# Substitutions in a minibinder against geranylgeranylglyceryl phosphate synthase

A helix-borne tyrosine marked this site on geranylgeranylglyceryl phosphate synthase from Flavobacteriaceae, amid hydrophobic strands and polar loops.

Target sequence: MSILEQLLAARQSGARLLAVLLDPEKQGVAELNDFFRRIESLPVTHFLVGGSTGSGPATDTLVRALKARTHLPVVLFPGSSDQLSDAADGLLFLSLLSGRNPEYLIGQQVQAAAVLRQAPYEVLATAYLLLDGGNESAVQRVSETLPLSQENSELIVDTAFAAQLLGFKLLYLEAGSGAAVPVRESVIEQVFNTVDLPLVVGGGIRSKSALEAAYRAGATMVVVGTAFEKEFSEF

Starting binder, 82 residues: SIAAKLRSVERSLRENGGDRRKRRLASAKLYFAAFYALRSGDDSDESADAFRQIERLARLARGLAAAGDDPDERARVLRRFQ

Here is the predicted structure of the unmutated complex.
């Protein structure tokens, strides 16, 4: 069963997928046995790998070490310039639909596409919606890719539906790395009621109650980061 | 660091810009770096400067791709690059 088929089946059945996002520069291979023990009680279904500024082949090393220790899918999530690994099960190929800068909707994607033609893994066309999680970002200002306000649920819903009409395979509702507040339940619910796509929700989810709220609102997969390793016991 | 990664990408484009495979790899690295920066909540001048470098290098990569196998055009692209 492909990763997309797993996501579609989970949306249909109400099954709850949980992804842990691992940063190759923060998660050492030597500590993976301890990491697996710490998450043993959590219903982890997927691993995402990305979000690093490190150098060298750290992504490939971590992906291979994960694949040696688990049968769960390991999916690349863009966040580092050395992000490719042929050992991965998939890659989220992001397009930024929350902004109006065509460079991040299609421009950069054209530049990356040639490398992915030979990818031995599943490439998932992902509509990436950046939503205001309470943080200021200099990059978002200079790139004219400011997040959508979570007060403007109509624009979020219309953007999500446009993604479905354009043929994207899943939606990623992103509050941002280190977000002060997660994506609101009301936003998740309205998107869920409007589109048929699997909903991946991430950013700022730091408690069991926030995780359950996201699923109750219609999230297919919730993404949690290792940046709150101290908070894993609260799940 | 992102700055070190971007310096490495720039060196590859300048030295290996005639190698299609290496050019395409550099472009993919710029795509991943861009999305890392876009999802960051970092409100520093350093993060904005790094992002401007990503955009500048993406333009260099496009110019080198348009030059193809023409060494005179490639040299012209490199001379114009800031």
């Amino acid at each position: 069963m492909s990763i997309l088929e797993q996501l579609l089946a989970a949306r249909q059945s109400g099954a709850r997928l949980l992804a842990v996002l691992l940063d190759p520069e923060k998660q050492g291979v030597a500590e993976l046995n301890d990491f697996f023990r710490r998450i043993e009680s959590l219903p982890v279904t997927h691993f995402l790998v990305g979000g690093s500024t490190g150098s060298g082949p750290a992504t490939d090393t971590l992906v291979r070490a994960l694949k040696a220790r688990t049968h769960l899918p390991v999916v690349l999530f863009p966040g580092s310039s050395d992000q490719l690994s042929d050992a991965a099960d998939g890659l989220l190929f992001l397009s930024l639909l929350s902004g109006r800068n065509p460079e991040y909707l299609i421009g950069q994607q054209v530049q990356a596409a040639a490398v992915l033609r030979q990818a031995p893994y599943e490439v998932l066309a992902t509509a990436y919606l950046l939503l205001d999680g309470g943080n200021e970002s200099a990059v978002q200002r200079v790139s004219e890719t400011l997040p959508l306000s979570q007060e403007n649920s109509e624009l979020i819903v219309d953007t999500a539906f446009a993604a479905q009409l354009l043929g994207f395979k899943l939606l990623y509702l992103e509050a941002g790395s280190g977000a002060a507040v997660p994506v609101r339940e009301s936003v998740i619910e309205q998107v869920f009621n409007t589109v048929d796509l699997p909903l991946v929700v991430g950013g700022g989810i730091r408690s069991k109650s926030a995780l359950e709220a996201a699923y109750r609102a219609g999230a297919t997969m919730v993404v949690v980061g290792t940046a709150f390793e101290k908070e894993f016991s609260e799940f | 660091s992102i700055a070190a990664k971007l310096r490495s990408v720039e060196r590859s484009l300048r030295e290996n810009g005639g190698d299609r495979r290496k050019r395409r790899l550099a472009s993919a690295k710029l795509y991943f770096a861009a999305f890392y920066a876009l999802r960051s909540g970092d409100d520093s001048d350093e993060s904005a400067d790094a992002f401007r470098q990503i955009e500048r290098l993406a333009r260099l990569a496009r110019g080198l791709a348009a030059a193809g196998d023409d060494p005179d055009e490639r040299a012209r692209v490199l001379r114009r690059f800031q």

All structures and outcomes were computed, and nothing was measured experimentally. The binder's second helix lay across the site, while its third also met that tyrosine, target Y104. Each design was compared with its parent, the best design so far.

## Y to R at position 31, F to D at 32, A to S at 48

In the second helix, binder Y31 touched target F93 and hydrogen-bonded to the L94 backbone, while F32 contacted target L84 and L91. Third-helix A48 touched target V142. Predicted affinity was much lower. No reliable placement emerged, perhaps because charges suited this hydrophobic patch poorly.

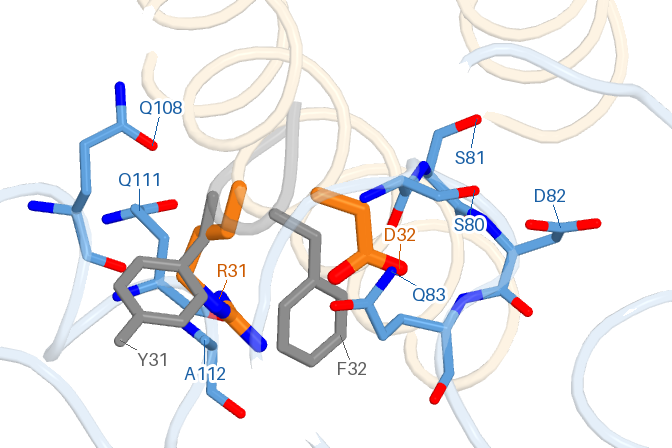
Y to R at 31 and F to D at 32, overlaid on the parent's pose near target S81 and Q108, with old side chains gray, new orange and target residues blue. Each close-up shows one of several predicted models, with close polar atoms joined by dashes; the text follows the consensus of the predictions, so the two can differ.

## K to D at position 5, F to E at 51, R to Q at 62

Binder K5, in the first helix, and R62, in the third, formed salt bridges with target D82 and E103 respectively. Third-helix F51 lay against target Y104, V139 and S143. The modelled interaction got much weaker. Both bridges disappeared and E51 kept only target S143, losses that probably outweighed D5's new hydrogen bonds.

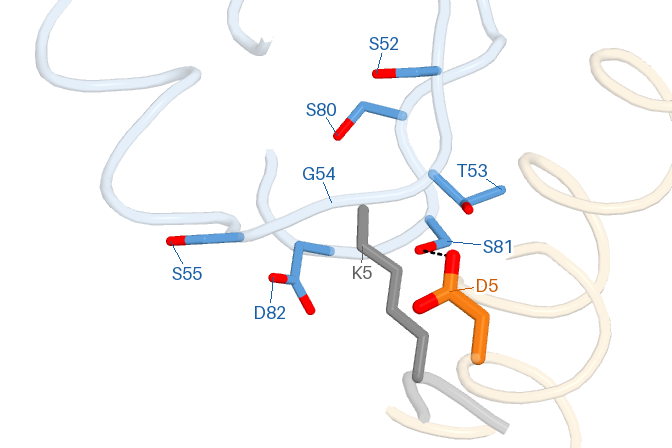
K to D at 5, near target T53 and D82.

## Y to A at position 31

Binder Y31 reached target P78, F93, L94, Q108, Q109 and A112. The predicted effect was negative. Alanine retained only Q108, suggesting that the ring's bulk and the backbone hydrogen bond were useful.

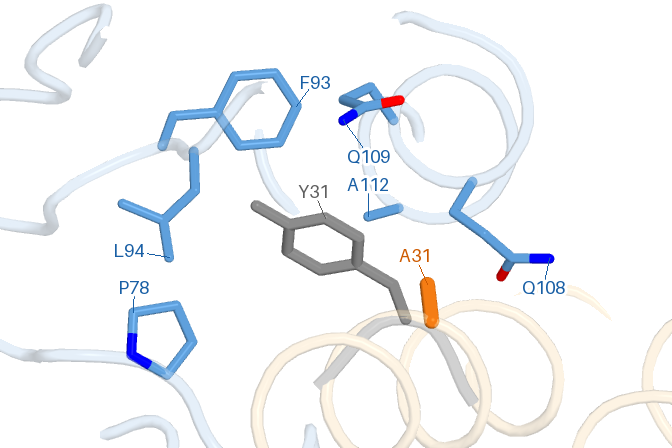
Y to A at 31, near target F93 and Q108.

## F to Q at position 51

Binder F51 rested against target Y104, V139 and S143. This design was predicted to bind more weakly. Glutamine touched V139 and hydrogen-bonded to Y104, apparently a poor exchange for nonpolar packing.

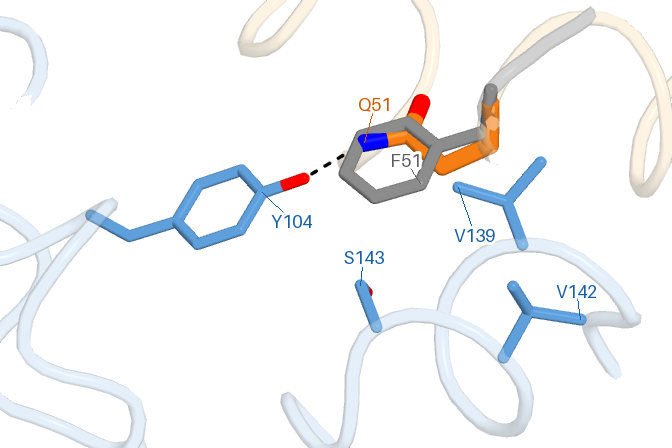
F to Q at 51, near target Y104 and V139.

## R to D at position 24, R to V at 39, S to A at 47

Binder R24 sat near the positively charged target R117, R39 touched target F77, Y128 and S177, and S47 grazed target V139. Predicted affinity was higher, and this became the parent. D24 removed a likely repulsion, while V39 kept both aromatic contacts without a charge. Either could have helped.

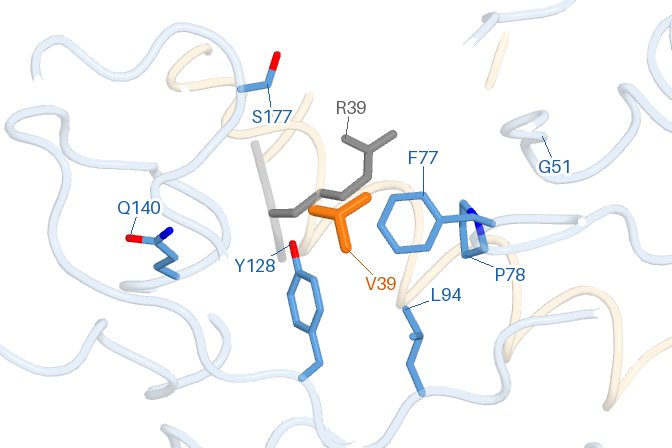
R to V at 39, near target F77 and Y128.

## K to L at position 5, A to S at 58

In this parent, binder K5 paired with target E25 and touched T53 and G54, while third-helix A58 scarcely reached the target. The combination was computed to be favorable and was carried forward. L5 met target S81, and S58 hydrogen-bonded to target Q108 and Q111. A small hydroxyl plausibly suited those amides, though neither substitution was tested alone.

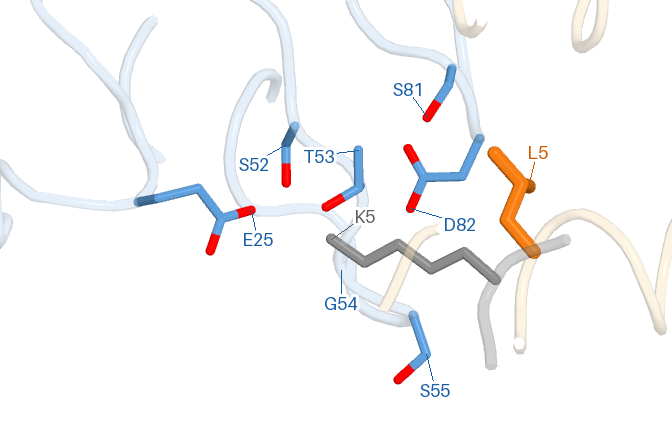
K to L at 5, near target E25 and S81.

## L to S at position 5, Y to W at 31, V to Y at 39

Binder L5 touched target S81, Y31 met target F93 and L94, and V39 contacted target F77 and Y128. The predicted effect was strongly negative. S5 made little contact, W31 kept the backbone hydrogen bond and reached target L91, and Y39 traded target Y128 for E174 and S177. The larger rings may have fitted awkwardly, but the contacts gave no clear explanation.

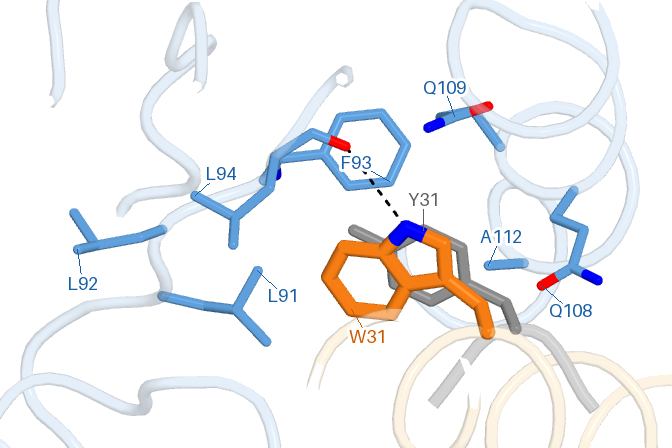
Y to W at 31, near target L91 and F93.

## F to L at position 35, D to V at 42, F to Y at 51

The binder's second-helix F35 lay among target P78, L94, L96 and Y104. Its loop residue D42 skimmed target S137, and F51 adjoined target Y104. Predicted affinity was far lower. L35 kept only target L94, a plausible cause, while V42 stayed peripheral and Y51 added target V142.

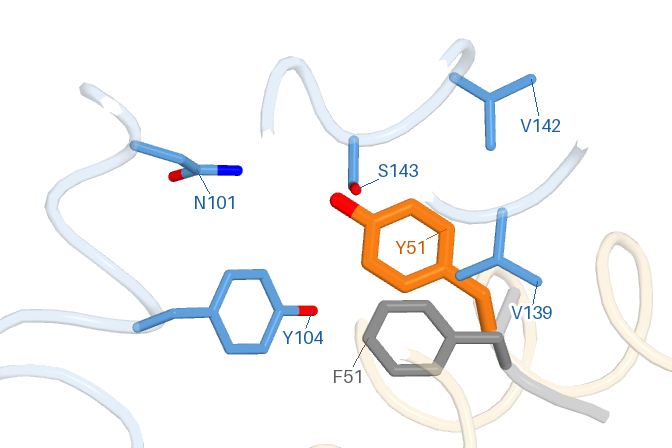
F to Y at 51, near target Y104 and V142.

## L to M at position 25, F to S at 35

Binder L25 brushed target V115, while F35 spanned the pocket between target P78 and Y104. The pair was computed to be unfavorable. M25 gained target L84, but S35 reached only target P78, probably leaving the pocket underfilled.

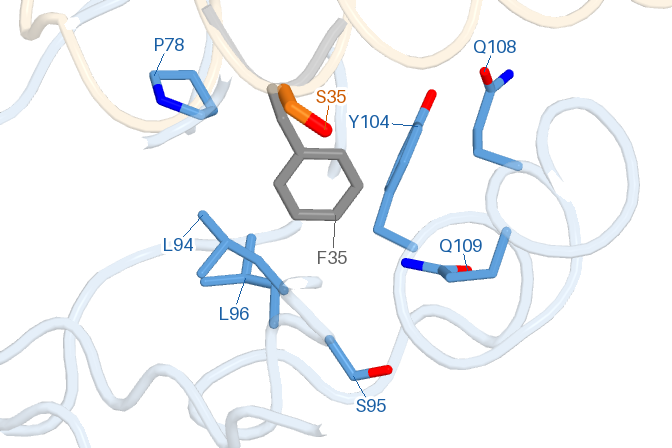
F to S at 35, near target P78 and L96.

## S to T at position 27, A to K at 34, D to Q at 43

Binder S27 and A34 touched target Q111 and Q108 respectively. Binder loop residue D43 paired with target R141 and hydrogen-bonded to the A138 backbone. The design was predicted to bind much more weakly. K34 gained a hydrogen bond to target Q108, but T27 lacked the one to Q111, and Q43 lost both polar links, possibly loosening the loop.

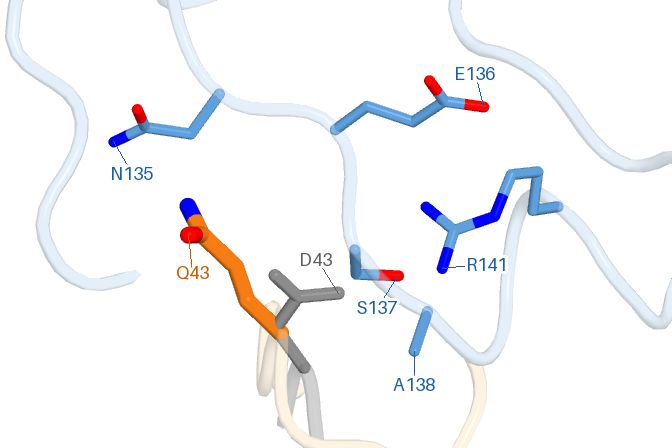
D to Q at 43, near target A138 and R141.

## I to L at position 2, R to L at 62

Binder I2 touched target T53, while R62 paired with target E103 and hydrogen-bonded to Q111. The modelled interaction got weaker. L2 hardly reached the target, and L62 merely rested against Q111, so lost polar links were a likely cost.

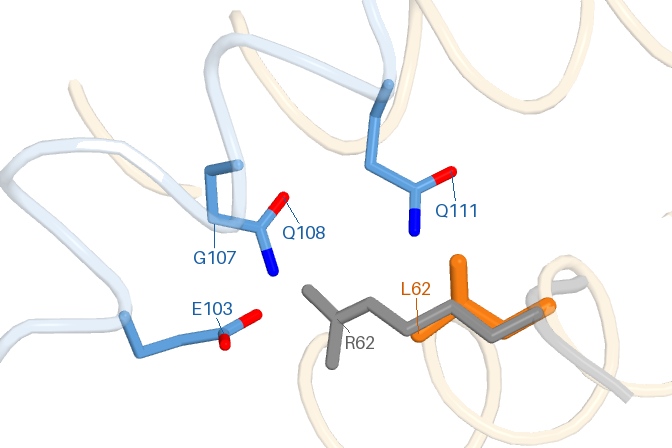
R to L at 62, near target E103 and Q111.

## I to F at position 2, F to Y at 51, R to E at 62

Binder I2, F51 and R62 contacted target T53, Y104 and E103 respectively. The combination was computed to be highly unfavorable. F2 made little contact, and Y51 hydrogen-bonded to target N101. E62 put a negative charge beside target E103, probably turning attraction into repulsion.

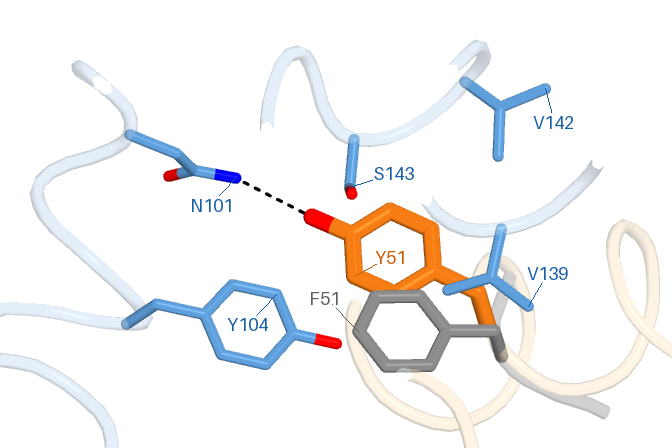
F to Y at 51, near target N101 and Y104.

## A to Q at position 28, L to N at 38, R to H at 62

Binder A28 nestled against target A112 and V115, L38 touched target L96, Y104 and V139, and R62 paired with target E103. Predicted affinity dropped sharply. The binder could not be placed reliably, so crowding at 28 and lost hydrophobic packing at 38 remained conjectures.

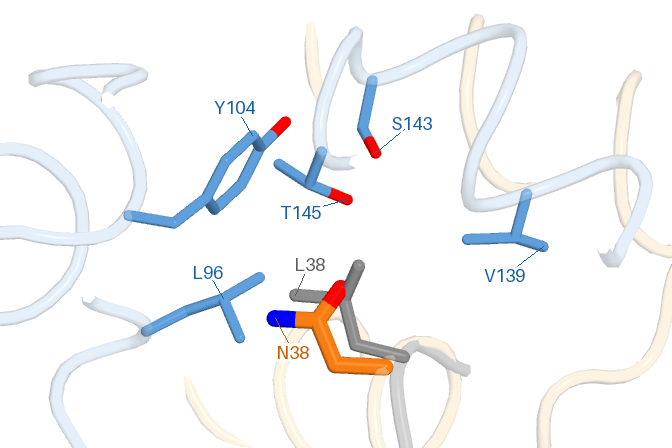
L to N at 38, overlaid on the parent's pose near target L96 and Y104.

## L to I at position 5, F to V at 35, D to S at 42

Binder L5 met target S81, F35 occupied the pocket beside target L96, and D42 was peripheral. The modelled interaction became far weaker. I5 shifted to target S80 and S42 stayed marginal. V35 retained only target L94, again suggesting that a smaller side chain could not span the pocket.

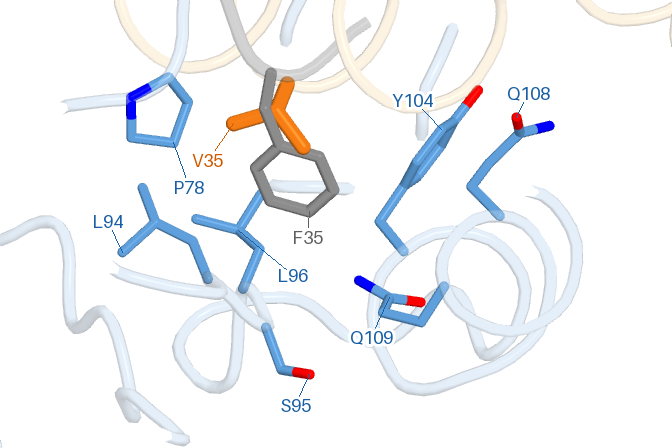
F to V at 35, near target L94 and L96.

## I to S at position 2, Y to M at 31

Binder I2 touched target T53, and Y31 lay against target F93 while hydrogen-bonding to L94. Binding was predicted to be weaker. Both replacements kept their packing partners, but methionine lacked the hydrogen bond, which may explain the decline.

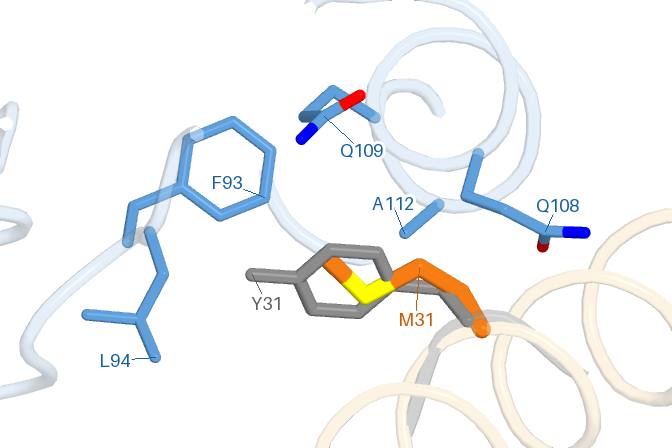
Y to M at 31, near target F93 and L94.

## V to R at position 39

Binder V39 contacted target F77 and Y128. Restoring arginine had a negative predicted effect. It regained a backbone hydrogen bond to target S177 but lost Y128, suggesting that compact, nonpolar valine had contributed to the earlier gain.

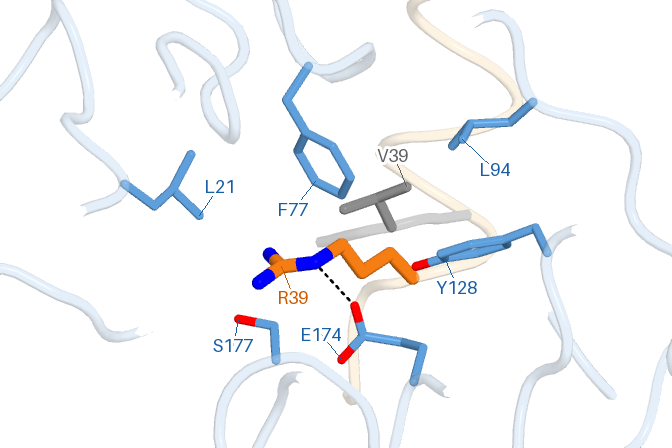
V to R at 39, near target Y128 and S177.

## F to M at position 51

Binder F51 touched target Y104, V139 and S143. The design was predicted to bind more tightly, and the substitution was kept. Methionine retained Y104 and V139, while binder A34 gained target Y104 and binder L38 gained target T145. A flexible nonpolar chain may have let these neighbors settle closer.

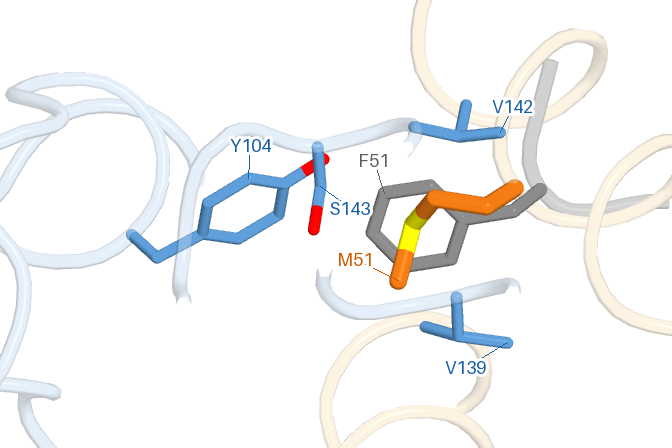
F to M at 51, near target Y104 and V139.

## The substitutions carried forward

That last design was the best overall, with far higher predicted affinity than the start. It carried L5, D24, V39, A47, M51 and S58.

Final sequence: SIAALLRSVERSLRENGGDRRKRDLASAKLYFAAFYALVSGDDSDEAADAMRQIERLSRLARGLAAAGDDPDERARVLRRFQ

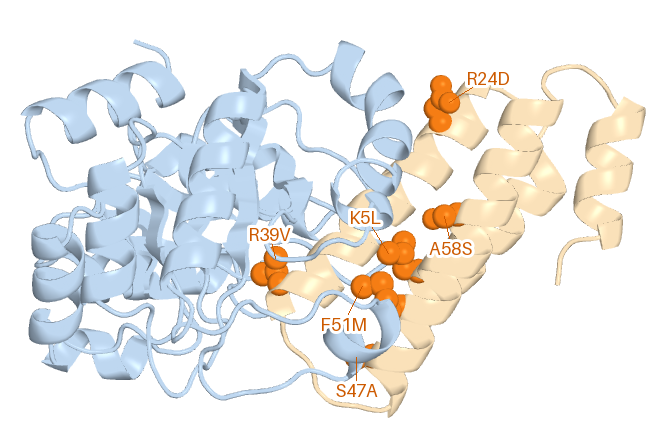
The final complex, with the target pale blue, the binder pale orange and substituted side chains as orange spheres.

The predictions favored a binder with an aromatic second helix: Y31 hydrogen-bonding to the target backbone, and F35 spanning the pocket beside target Y104. Small A28 and hydrophobic F32 and L38 completed this face, though none was tested alone. Single substitutions favored valine over arginine at 39, and at 51 methionine over phenylalanine, which in turn outranked glutamine.

Around that core, the favored designs matched the target's polar groups, with binder D43 facing target R141, R62 facing target E103, and S58 reaching target Q108 and Q111. They also had leucine at 5 and an acid at 24, near target R117, although all these preferences came from combined substitutions. The predictions argued against shrinking 31 or 35, putting charges in the hydrophobic core, or giving up the salt bridges at 43 and 62.